Client: The target is a DUF4242 domain-containing protein.

Target sequence: MNLFVIRRPSAWASLQELEAAGAKSAKVAKEQMSGTVSWIRSYVVHEPDGRIGTFCIYEAKDGEAIRDHAKRVGMPGEEFYPVADTVIIRNDPMTAAA

Starting binder: DLYRELYRFFSVLFDDYDEDEIIRMTERFVRAMRRLKRRGGSEEESARAFARVFRRMDIYLGDYDAEDRFIFRALYRIYKRNF

Co-folded model of the target and the binder:
Amino acid sequence: MNLFVIRRPSAWASLQELEAAGAKSAKVAKEQMSGTVSWIRSYVVHEPDGRIGTFCIYEAKDGEAIRDHAKRVGMPGEEFYPVADTVIIRNDPMTAAA
Amino acid sequence: DLYRELYRFFSVLFDDYDEDEIIRMTERFVRAMRRLKRRGGSEEESARAFARVFRRMDIYLGDYDAEDRFIFRALYRIYKRNF
Repeated sequence: MNLFVIRRPSAWASLQELEAAGAKSAKVAKEQMSGTVSWIRSYVVHEPDGRIGTFCIYEAKDGEAIRDHAKRVGMPGEEFYPVADTVIIRNDPMTAAA
Repeated sequence: DLYRELYRFFSVLFDDYDEDEIIRMTERFVRAMRRLKRRGGSEEESARAFARVFRRMDIYLGDYDAEDRFIFRALYRIYKRNF
């Protein structure tokens, strides 16, 4: 499988809405798409329009798997970029469990 | 409020359940969370008690791996926002 960055702009009105979508995302990946997508991490961002969006890091078989997963969950999945390299200087300070 | 947040969360997560099933699940979790709040205790004691009760709820996706931990943390955030 290959690594992708997925941009999901302004999809949620609130963090609470995203929370539910995130749980659905995990369920779909595990129960319906095991071996074709694997959720690695997400950066949840405040959009200029006041909504919530994400930059999601997934392993996926291909771009079609990313679109299929997003369609099943009901979230944006059309803008994604295959990762050429990963550069880590420090661990994210936000990776600790809440 | 607590009921609304749990109802929305379960409706999205279990979109193949009918409304009656979602309502019953929501009510069960509302009662469990309110019971836990009434026990009181320190922040640390409350977190441990929450984990003991809600780690065992029958909503997880299998082996309690990364996906299930996300679901658990989401439930804890809902609890903390409402208590």

Consultant: All structures and outcomes here are computed predictions about the interface, not measurements.

Client: Would you keep the binder's D15S substitution or drop it?

Consultant: Either way; predicted binding hardly shifts. The binder's loop residue Asp15 forms a salt bridge with target Lys24, and serine replaces it with a hydrogen bond, so a neutral polar partner seems sufficient. The starting design remains the parent, the best so far on which each step builds.

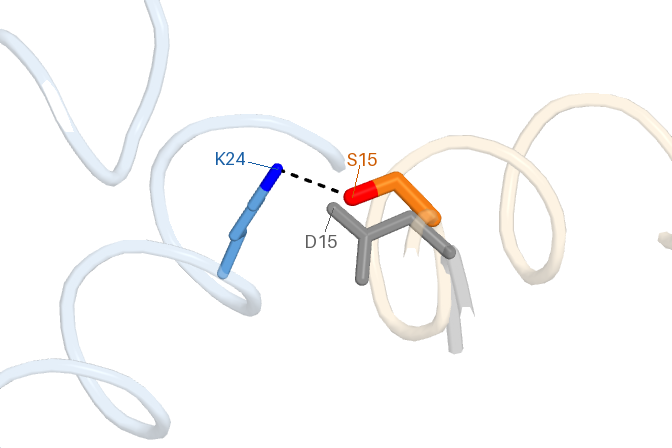
D15S beside target Lys24, with the old side chain gray, the new one orange and target residues blue. In every panel, a dashed line is a polar contact in that particular model; the description keeps to bonds found in a majority of the models.

Client: Would L13Y, D15G, D65H and E67K together compromise the binder's hold?

Consultant: Yes, severely, according to the prediction. In the parent, Leu13 lies against target Ala23 and Lys27, Asp15 pairs with target Lys24, and Asp65 and Glu67 meet target Lys30. Stripping acids from around these lysines may be costly, but the variant has no reliable placement from which to read new contacts.

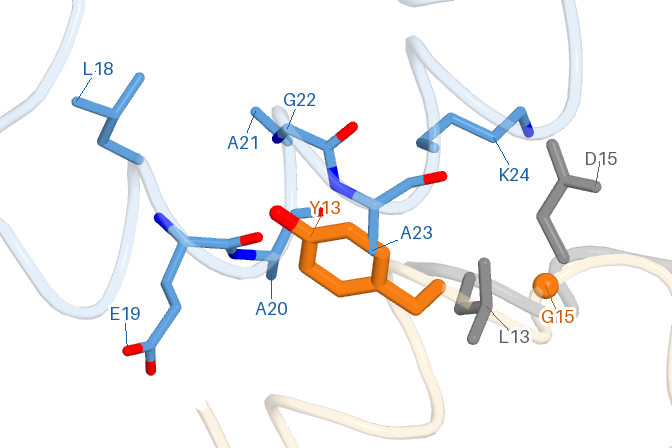
L13Y and D15G overlaid on the parent's pose, beside target Leu18 through Lys24.

Client: Is the variant with E5R, D15E, F70I and A74L predicted to be the better binder?

Consultant: No, it is predicted to be far worse, and the binder shifts position. Its Phe70 covers target Gly22, Ala23 and Trp39, whereas Ile70 keeps only Trp39. Binder residue 74 moves from target Glu19 to Gly22 and Trp39, residue 15 leaves target Lys24 for Lys27, and Arg5 settles against target Gln16. The binder's first helix also loses several original contacts with the target's alanines. No single substitution can be blamed.

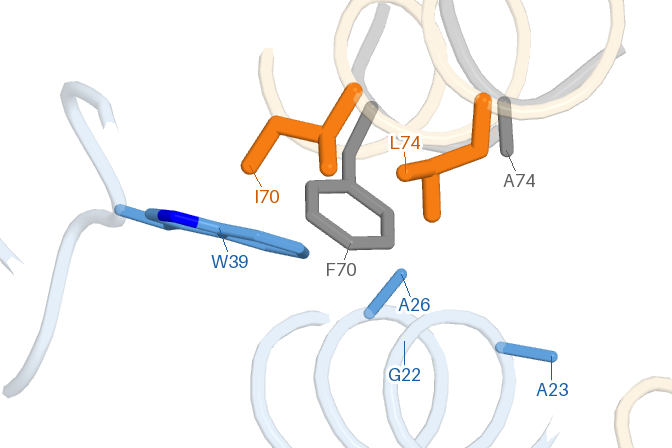
F70I and A74L near target Gly22, Ala23 and Trp39, with the parent overlaid on the new pose.

Client: Would you keep or drop D15E, F70Y and R73Y?

Consultant: Drop them; modelled binding suffers greatly. Binder Glu15 preserves the salt bridge to target Lys24, and Tyr70 covers the same patch as phenylalanine. Binder Tyr73 gives up only a faint touch on the target's tail, while Leu61 comes away from target Lys27 and Lys30. These changes don't readily explain so large a loss.

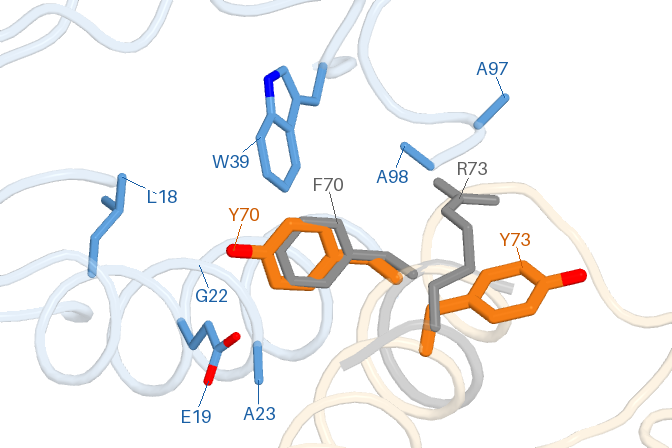
F70Y and R73Y with target Gly22, Ala23, Trp39, Ala97 and Ala98.

Client: Would F9Y, E67R, R77K and I78S loosen the hold?

Consultant: Yes, a much weaker hold is expected, with no dependable docking arrangement. The parent's Phe9 rests on target Ala20 and Ala23, where an added hydroxyl might be hard to bury. Binder Arg67 would also bring positive charge toward target Lys30, and the other substitutions alter the neighbors of target Glu19. Any of these could contribute.

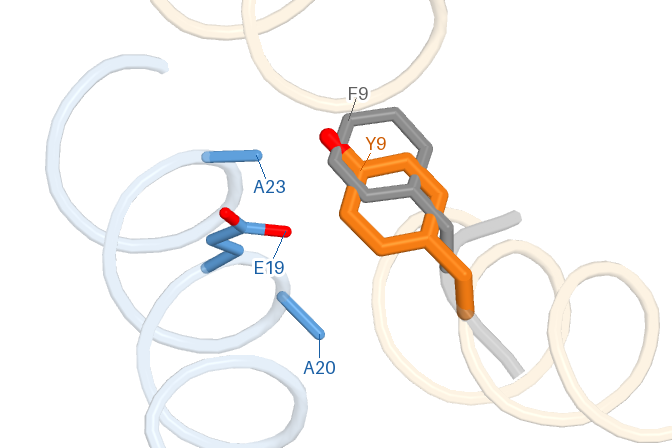
F9Y beside target Glu19, Ala20 and Ala23.

Client: Do L61W, D63E, E67G and R73W make a better predicted binder?

Consultant: No, a far worse one is predicted. Binder Trp61 lies against target Lys27 and Glu31 and hydrogen-bonds to Glu31, and both Trp61 and Glu63 make backbone hydrogen bonds with target Lys30. However, binder Gly67 loses glutamate's packing against target Ala26 and Lys30, and Trp73 finds no lasting partner. Glycine may also destabilize the binder's fourth helix, so added hydrogen bonds need not mean a net gain.

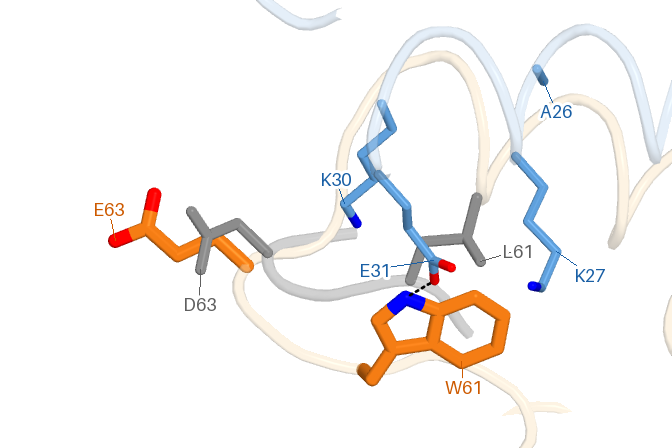
L61W and D63E near target Lys27, Lys30 and Glu31.

Client: Would you keep L13F, D65N and R73E?

Consultant: I'd drop them; computed binding falls sharply, and the binder's position becomes uncertain. Its Phe13 may be too bulky for leucine's place against target Ala23 and Lys27, and Asn65 lacks the charge that pairs with target Lys30. Without trustworthy new contacts, both explanations are tentative.

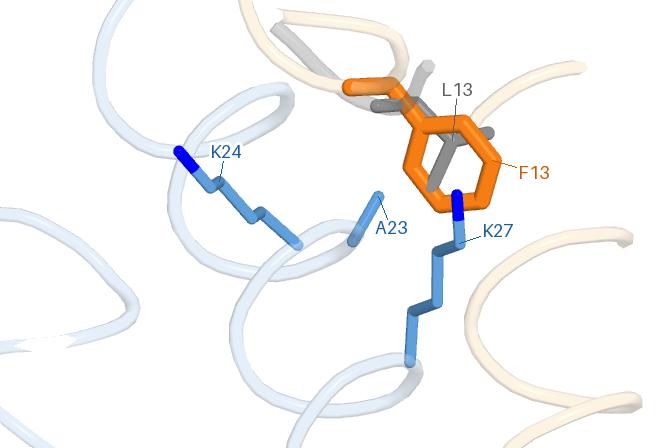
L13F beside target Ala23, Lys24 and Lys27.

Client: Would R77V alone compromise the hold?

Consultant: Yes, the predicted hold weakens. Arg77, on the binder's fourth helix, lies against target Glu19, which the shorter valine only grazes. The loss of reach and of positive charge near an acid probably matters, and valine is also less comfortable in a helix.

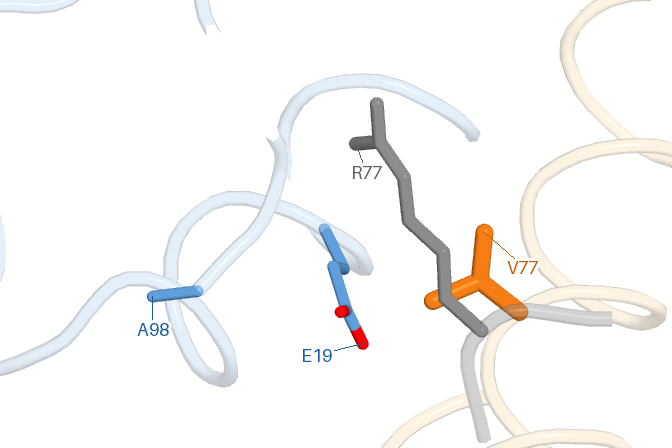
R77V with target Glu19 and Ala98.

Client: Is the variant with R8D, F9W and V12N predicted to bind better?

Consultant: No, it is predicted to bind far worse. Binder Trp9 still covers target Ala20 and Ala23, and residue 8 has no stable contact before or after. Binder Asn12 trades valine's packing against target Ala20 and Lys24 for hydrogen bonds involving backbone atoms. This patch may prefer nonpolar cover, though the step doesn't isolate that effect.

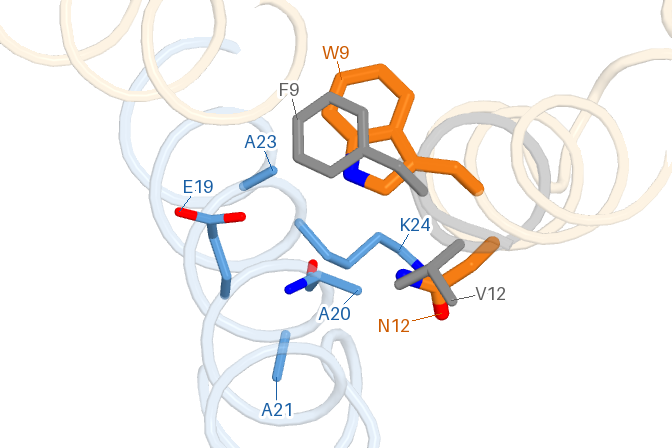
F9W and V12N against target Ala20, Ala23 and Lys24.

Client: Keep or drop D15S, E27R, D65S and A74L?

Consultant: Keep them; predicted binding improves, making this the new parent. Binder Ala74 touches only target Glu19, while leucine also reaches Ala23, plausibly filling spare room. Binder Ser65 rests against target Lys30 without aspartate's salt bridge, but Asp63 now forms one with that lysine. Binder Ser15 hydrogen-bonds to target Lys24, and Arg27 makes no lasting contact. The gain belongs to the whole set, and comes despite some lost packing at binder Leu61 and Phe70.

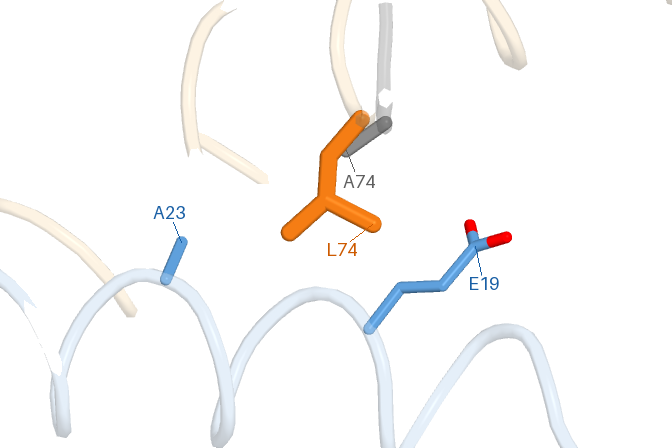
A74L beside target Glu19 and Ala23.

Client: Would L74I weaken this parent's hold?

Consultant: Unlikely; the modelled hold stays about the same. Like leucine, binder Ile74 sits against target Glu19 and Ala23, suggesting that either branching pattern fills the space. The parent keeps Leu74.

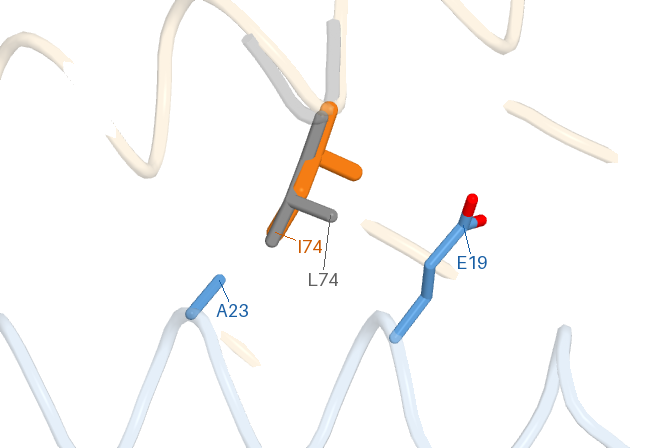
L74I beside target Glu19 and Ala23.

Client: Is E67R on its own predicted to be better?

Consultant: No, the prediction is far worse. Binder Arg67 still lies against target Ala26 and Lys30, and even gains a salt bridge to target Glu31. But it places positive charge next to Lys30, which loses its contacts with binder Asp63 and Ser65. Repulsion probably disrupts this cluster, which would also fit the earlier combinations carrying lysine or arginine here.

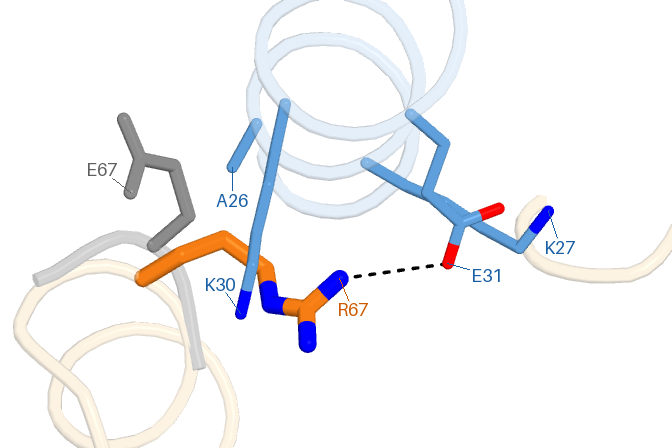
E67R among target Ala26, Lys27, Lys30 and Glu31.

Client: Would you keep V12I, L13E and S15V, or drop them?

Consultant: Drop them; expected binding suffers badly, and no convincing complex emerges. The parent's Val12 and Leu13 cover target Ala20, Ala23, Lys24 and Lys27. Glutamate would put charge against an alanine methyl group, perhaps outweighing any attraction to the lysines, and binder Val15 lacks serine's hydroxyl for bonding to target Lys24.

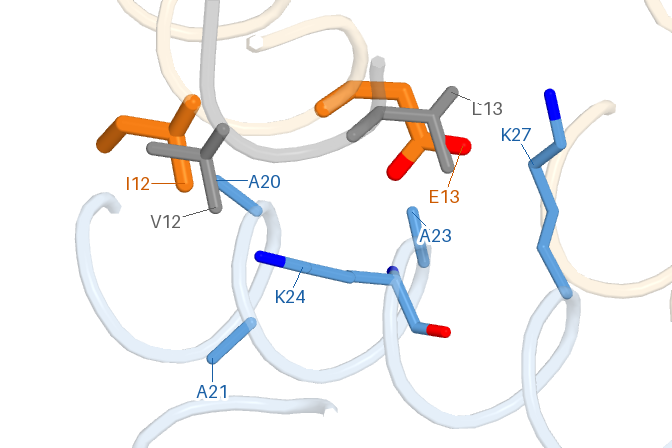
L13E and V12I near target Ala20, Ala23, Lys24 and Lys27.

Client: Would L61I compromise the hold?

Consultant: Unlikely; the hold is predicted to tighten, and this becomes the parent. In the binder's loop, Leu61 only brushes target Glu31, and Ile61 only brushes target Lys27. Such faint contacts don't explain the gain. Branching closer to the backbone might help settle the loop, but that is conjecture.

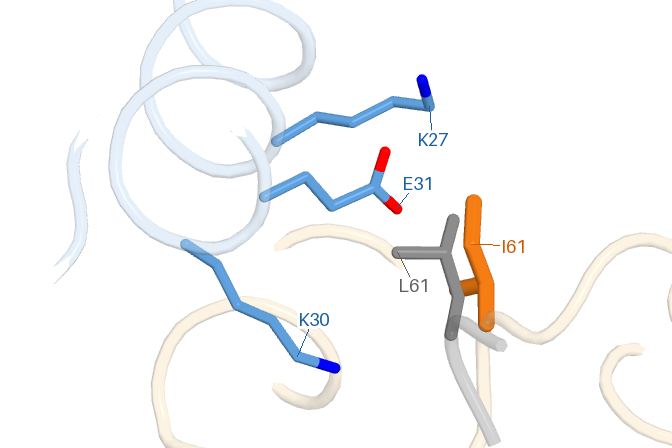
L61I near target Lys27, Lys30 and Glu31.

Client: Do S15Y, S65E, E67F and L74R give a better predicted binder?

Consultant: No, it is computed to be far worse, with no credible placement on the target. The set removes the binder's Glu67 charge beside target Lys30 and puts charged arginine where Leu74 covers target Glu19 and Ala23. It also enlarges the serines beside target Lys24 and Lys30. Poor charge matching and crowding are both possible.

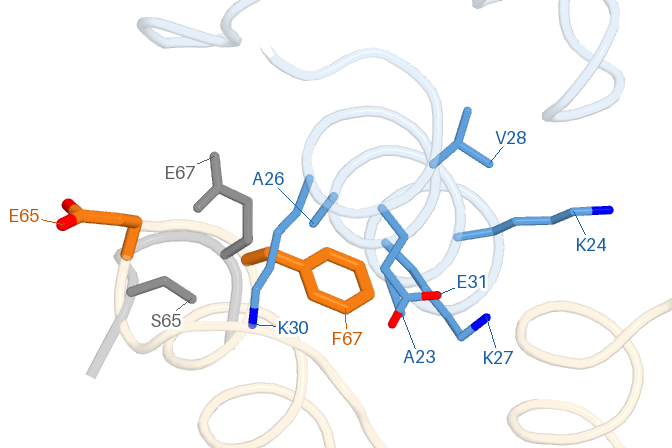
E67F and S65E overlaid on the parent's pose, near target Ala26, Lys27 and Lys30.

Client: Keep or drop R8Y, Y60D and Y64D?

Consultant: Keep them; modelled binding improves, and all three enter the parent. Binder Arg8 has no stable partner, whereas Tyr8 lies against target Glu17 and Ala20, extending the first helix's footprint. An unfavorable approach of binder Glu5 to target Glu19 also disappears. Binder Asp60 just skims target Lys30 and Glu31, and Asp64 makes no lasting contact, though their charge may suit the nearby lysines. The ring is a plausible contributor, but its share isn't isolated.

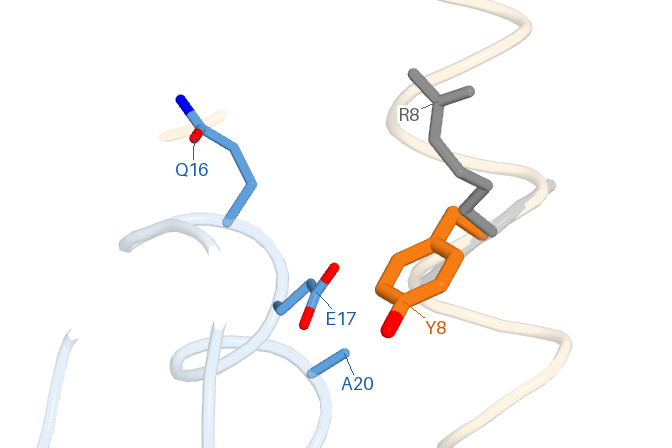
R8Y beside target Gln16, Glu17 and Ala20.

Client: Would L13M loosen the hold?

Consultant: Probably not; the predicted hold is comparable. Binder Met13 retains leucine's contacts with target Ala23 and Lys27 but not Lys24, with small packing gains and losses elsewhere. A flexible nonpolar chain of similar size seems acceptable. The parent keeps Leu13.

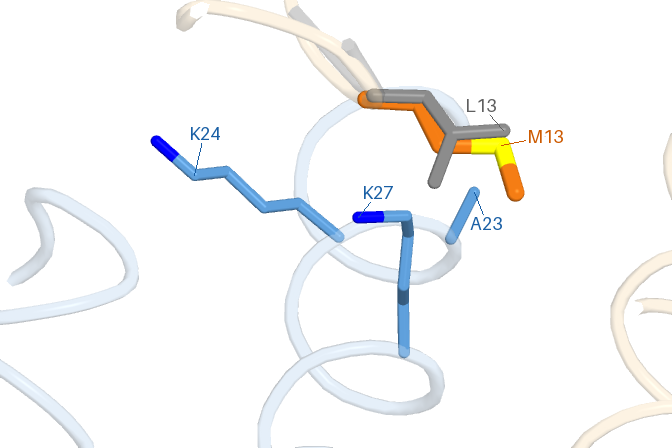
L13M beside target Ala23, Lys24 and Lys27.

Client: Is the variant with F9V, D68W and I71L predicted to be the better binder?

Consultant: No, it is predicted to be much worse. Binder Phe9 spans target Glu19, Ala20 and Ala23, while valine scarcely reaches Ala20. Binder Trp68 loses aspartate's salt bridge and packing with target Lys30, and Leu71 only grazes target Ala23, where isoleucine sits snugly. Packing and charge pairing erode together, so the cause may be shared.

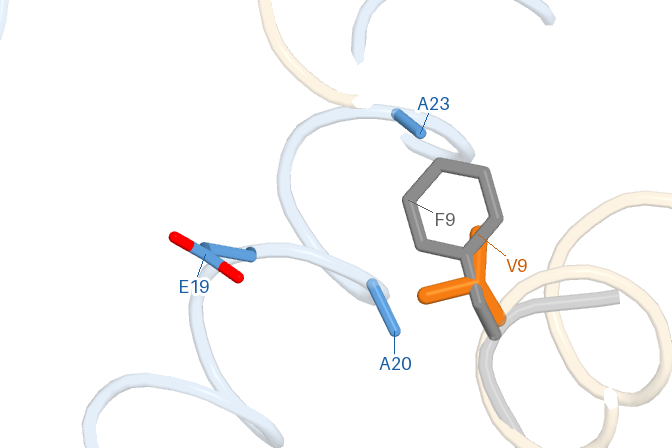
F9V beside target Glu19, Ala20 and Ala23.

Client: Which design is best overall?

Consultant: The current parent, predicted to bind far better than the start, with a confidently modelled interface. It carries R8Y, D15S, E27R, Y60D, L61I, Y64D, D65S and A74L.

Final binder: DLYRELYYFFSVLFSDYDEDEIIRMTRRFVRAMRRLKRRGGSEEESARAFARVFRRMDIDIGDDSAEDRFIFRLLYRIYKRNF

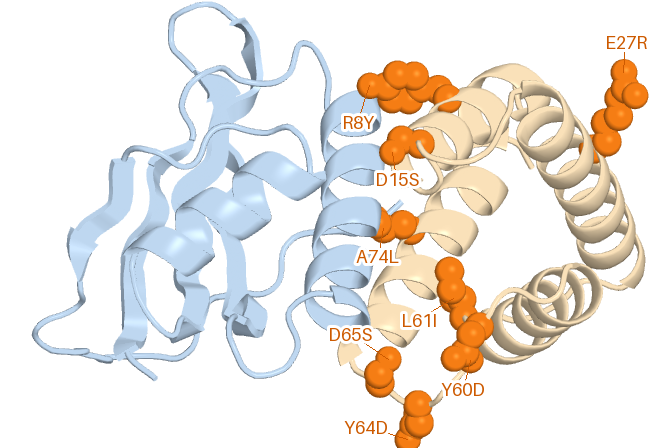
The whole final complex, with the target pale blue, the binder pale orange and side chains that differ from the start as orange spheres.

Client: What does this target want from a binder?

Consultant: The predictions favor nonpolar cover over the target's helical face around Ala20 and Ala23. The binder's first helix supplies aromatic Tyr8 and Phe9 with aliphatic Val12 and Leu13, where methionine also serves. Its fourth helix adds Ile71, leucine or isoleucine at 74, and the Phe70 ring against target Gly22 and Trp39.

Around that patch, they favor complementary polar groups. Target Lys30 is met by binder Asp63, Glu67 and Asp68, with a small Ser65 alongside. Target Lys24 accepts serine or aspartate at binder position 15, and target Glu19 pairs with binder Arg81. Binder Phe14 and Ile61 rest against target Lys27, with isoleucine preferred to leucine at 61.

The clearest things to avoid are positive charge at binder position 67 and shortening Arg77 to valine. With less certainty, because the evidence comes from combined substitutions, the predictions also disfavor polar residues at binder positions 12 and 13, shrinking Phe9 or Phe70, and replacing Asp68 with a bulky ring.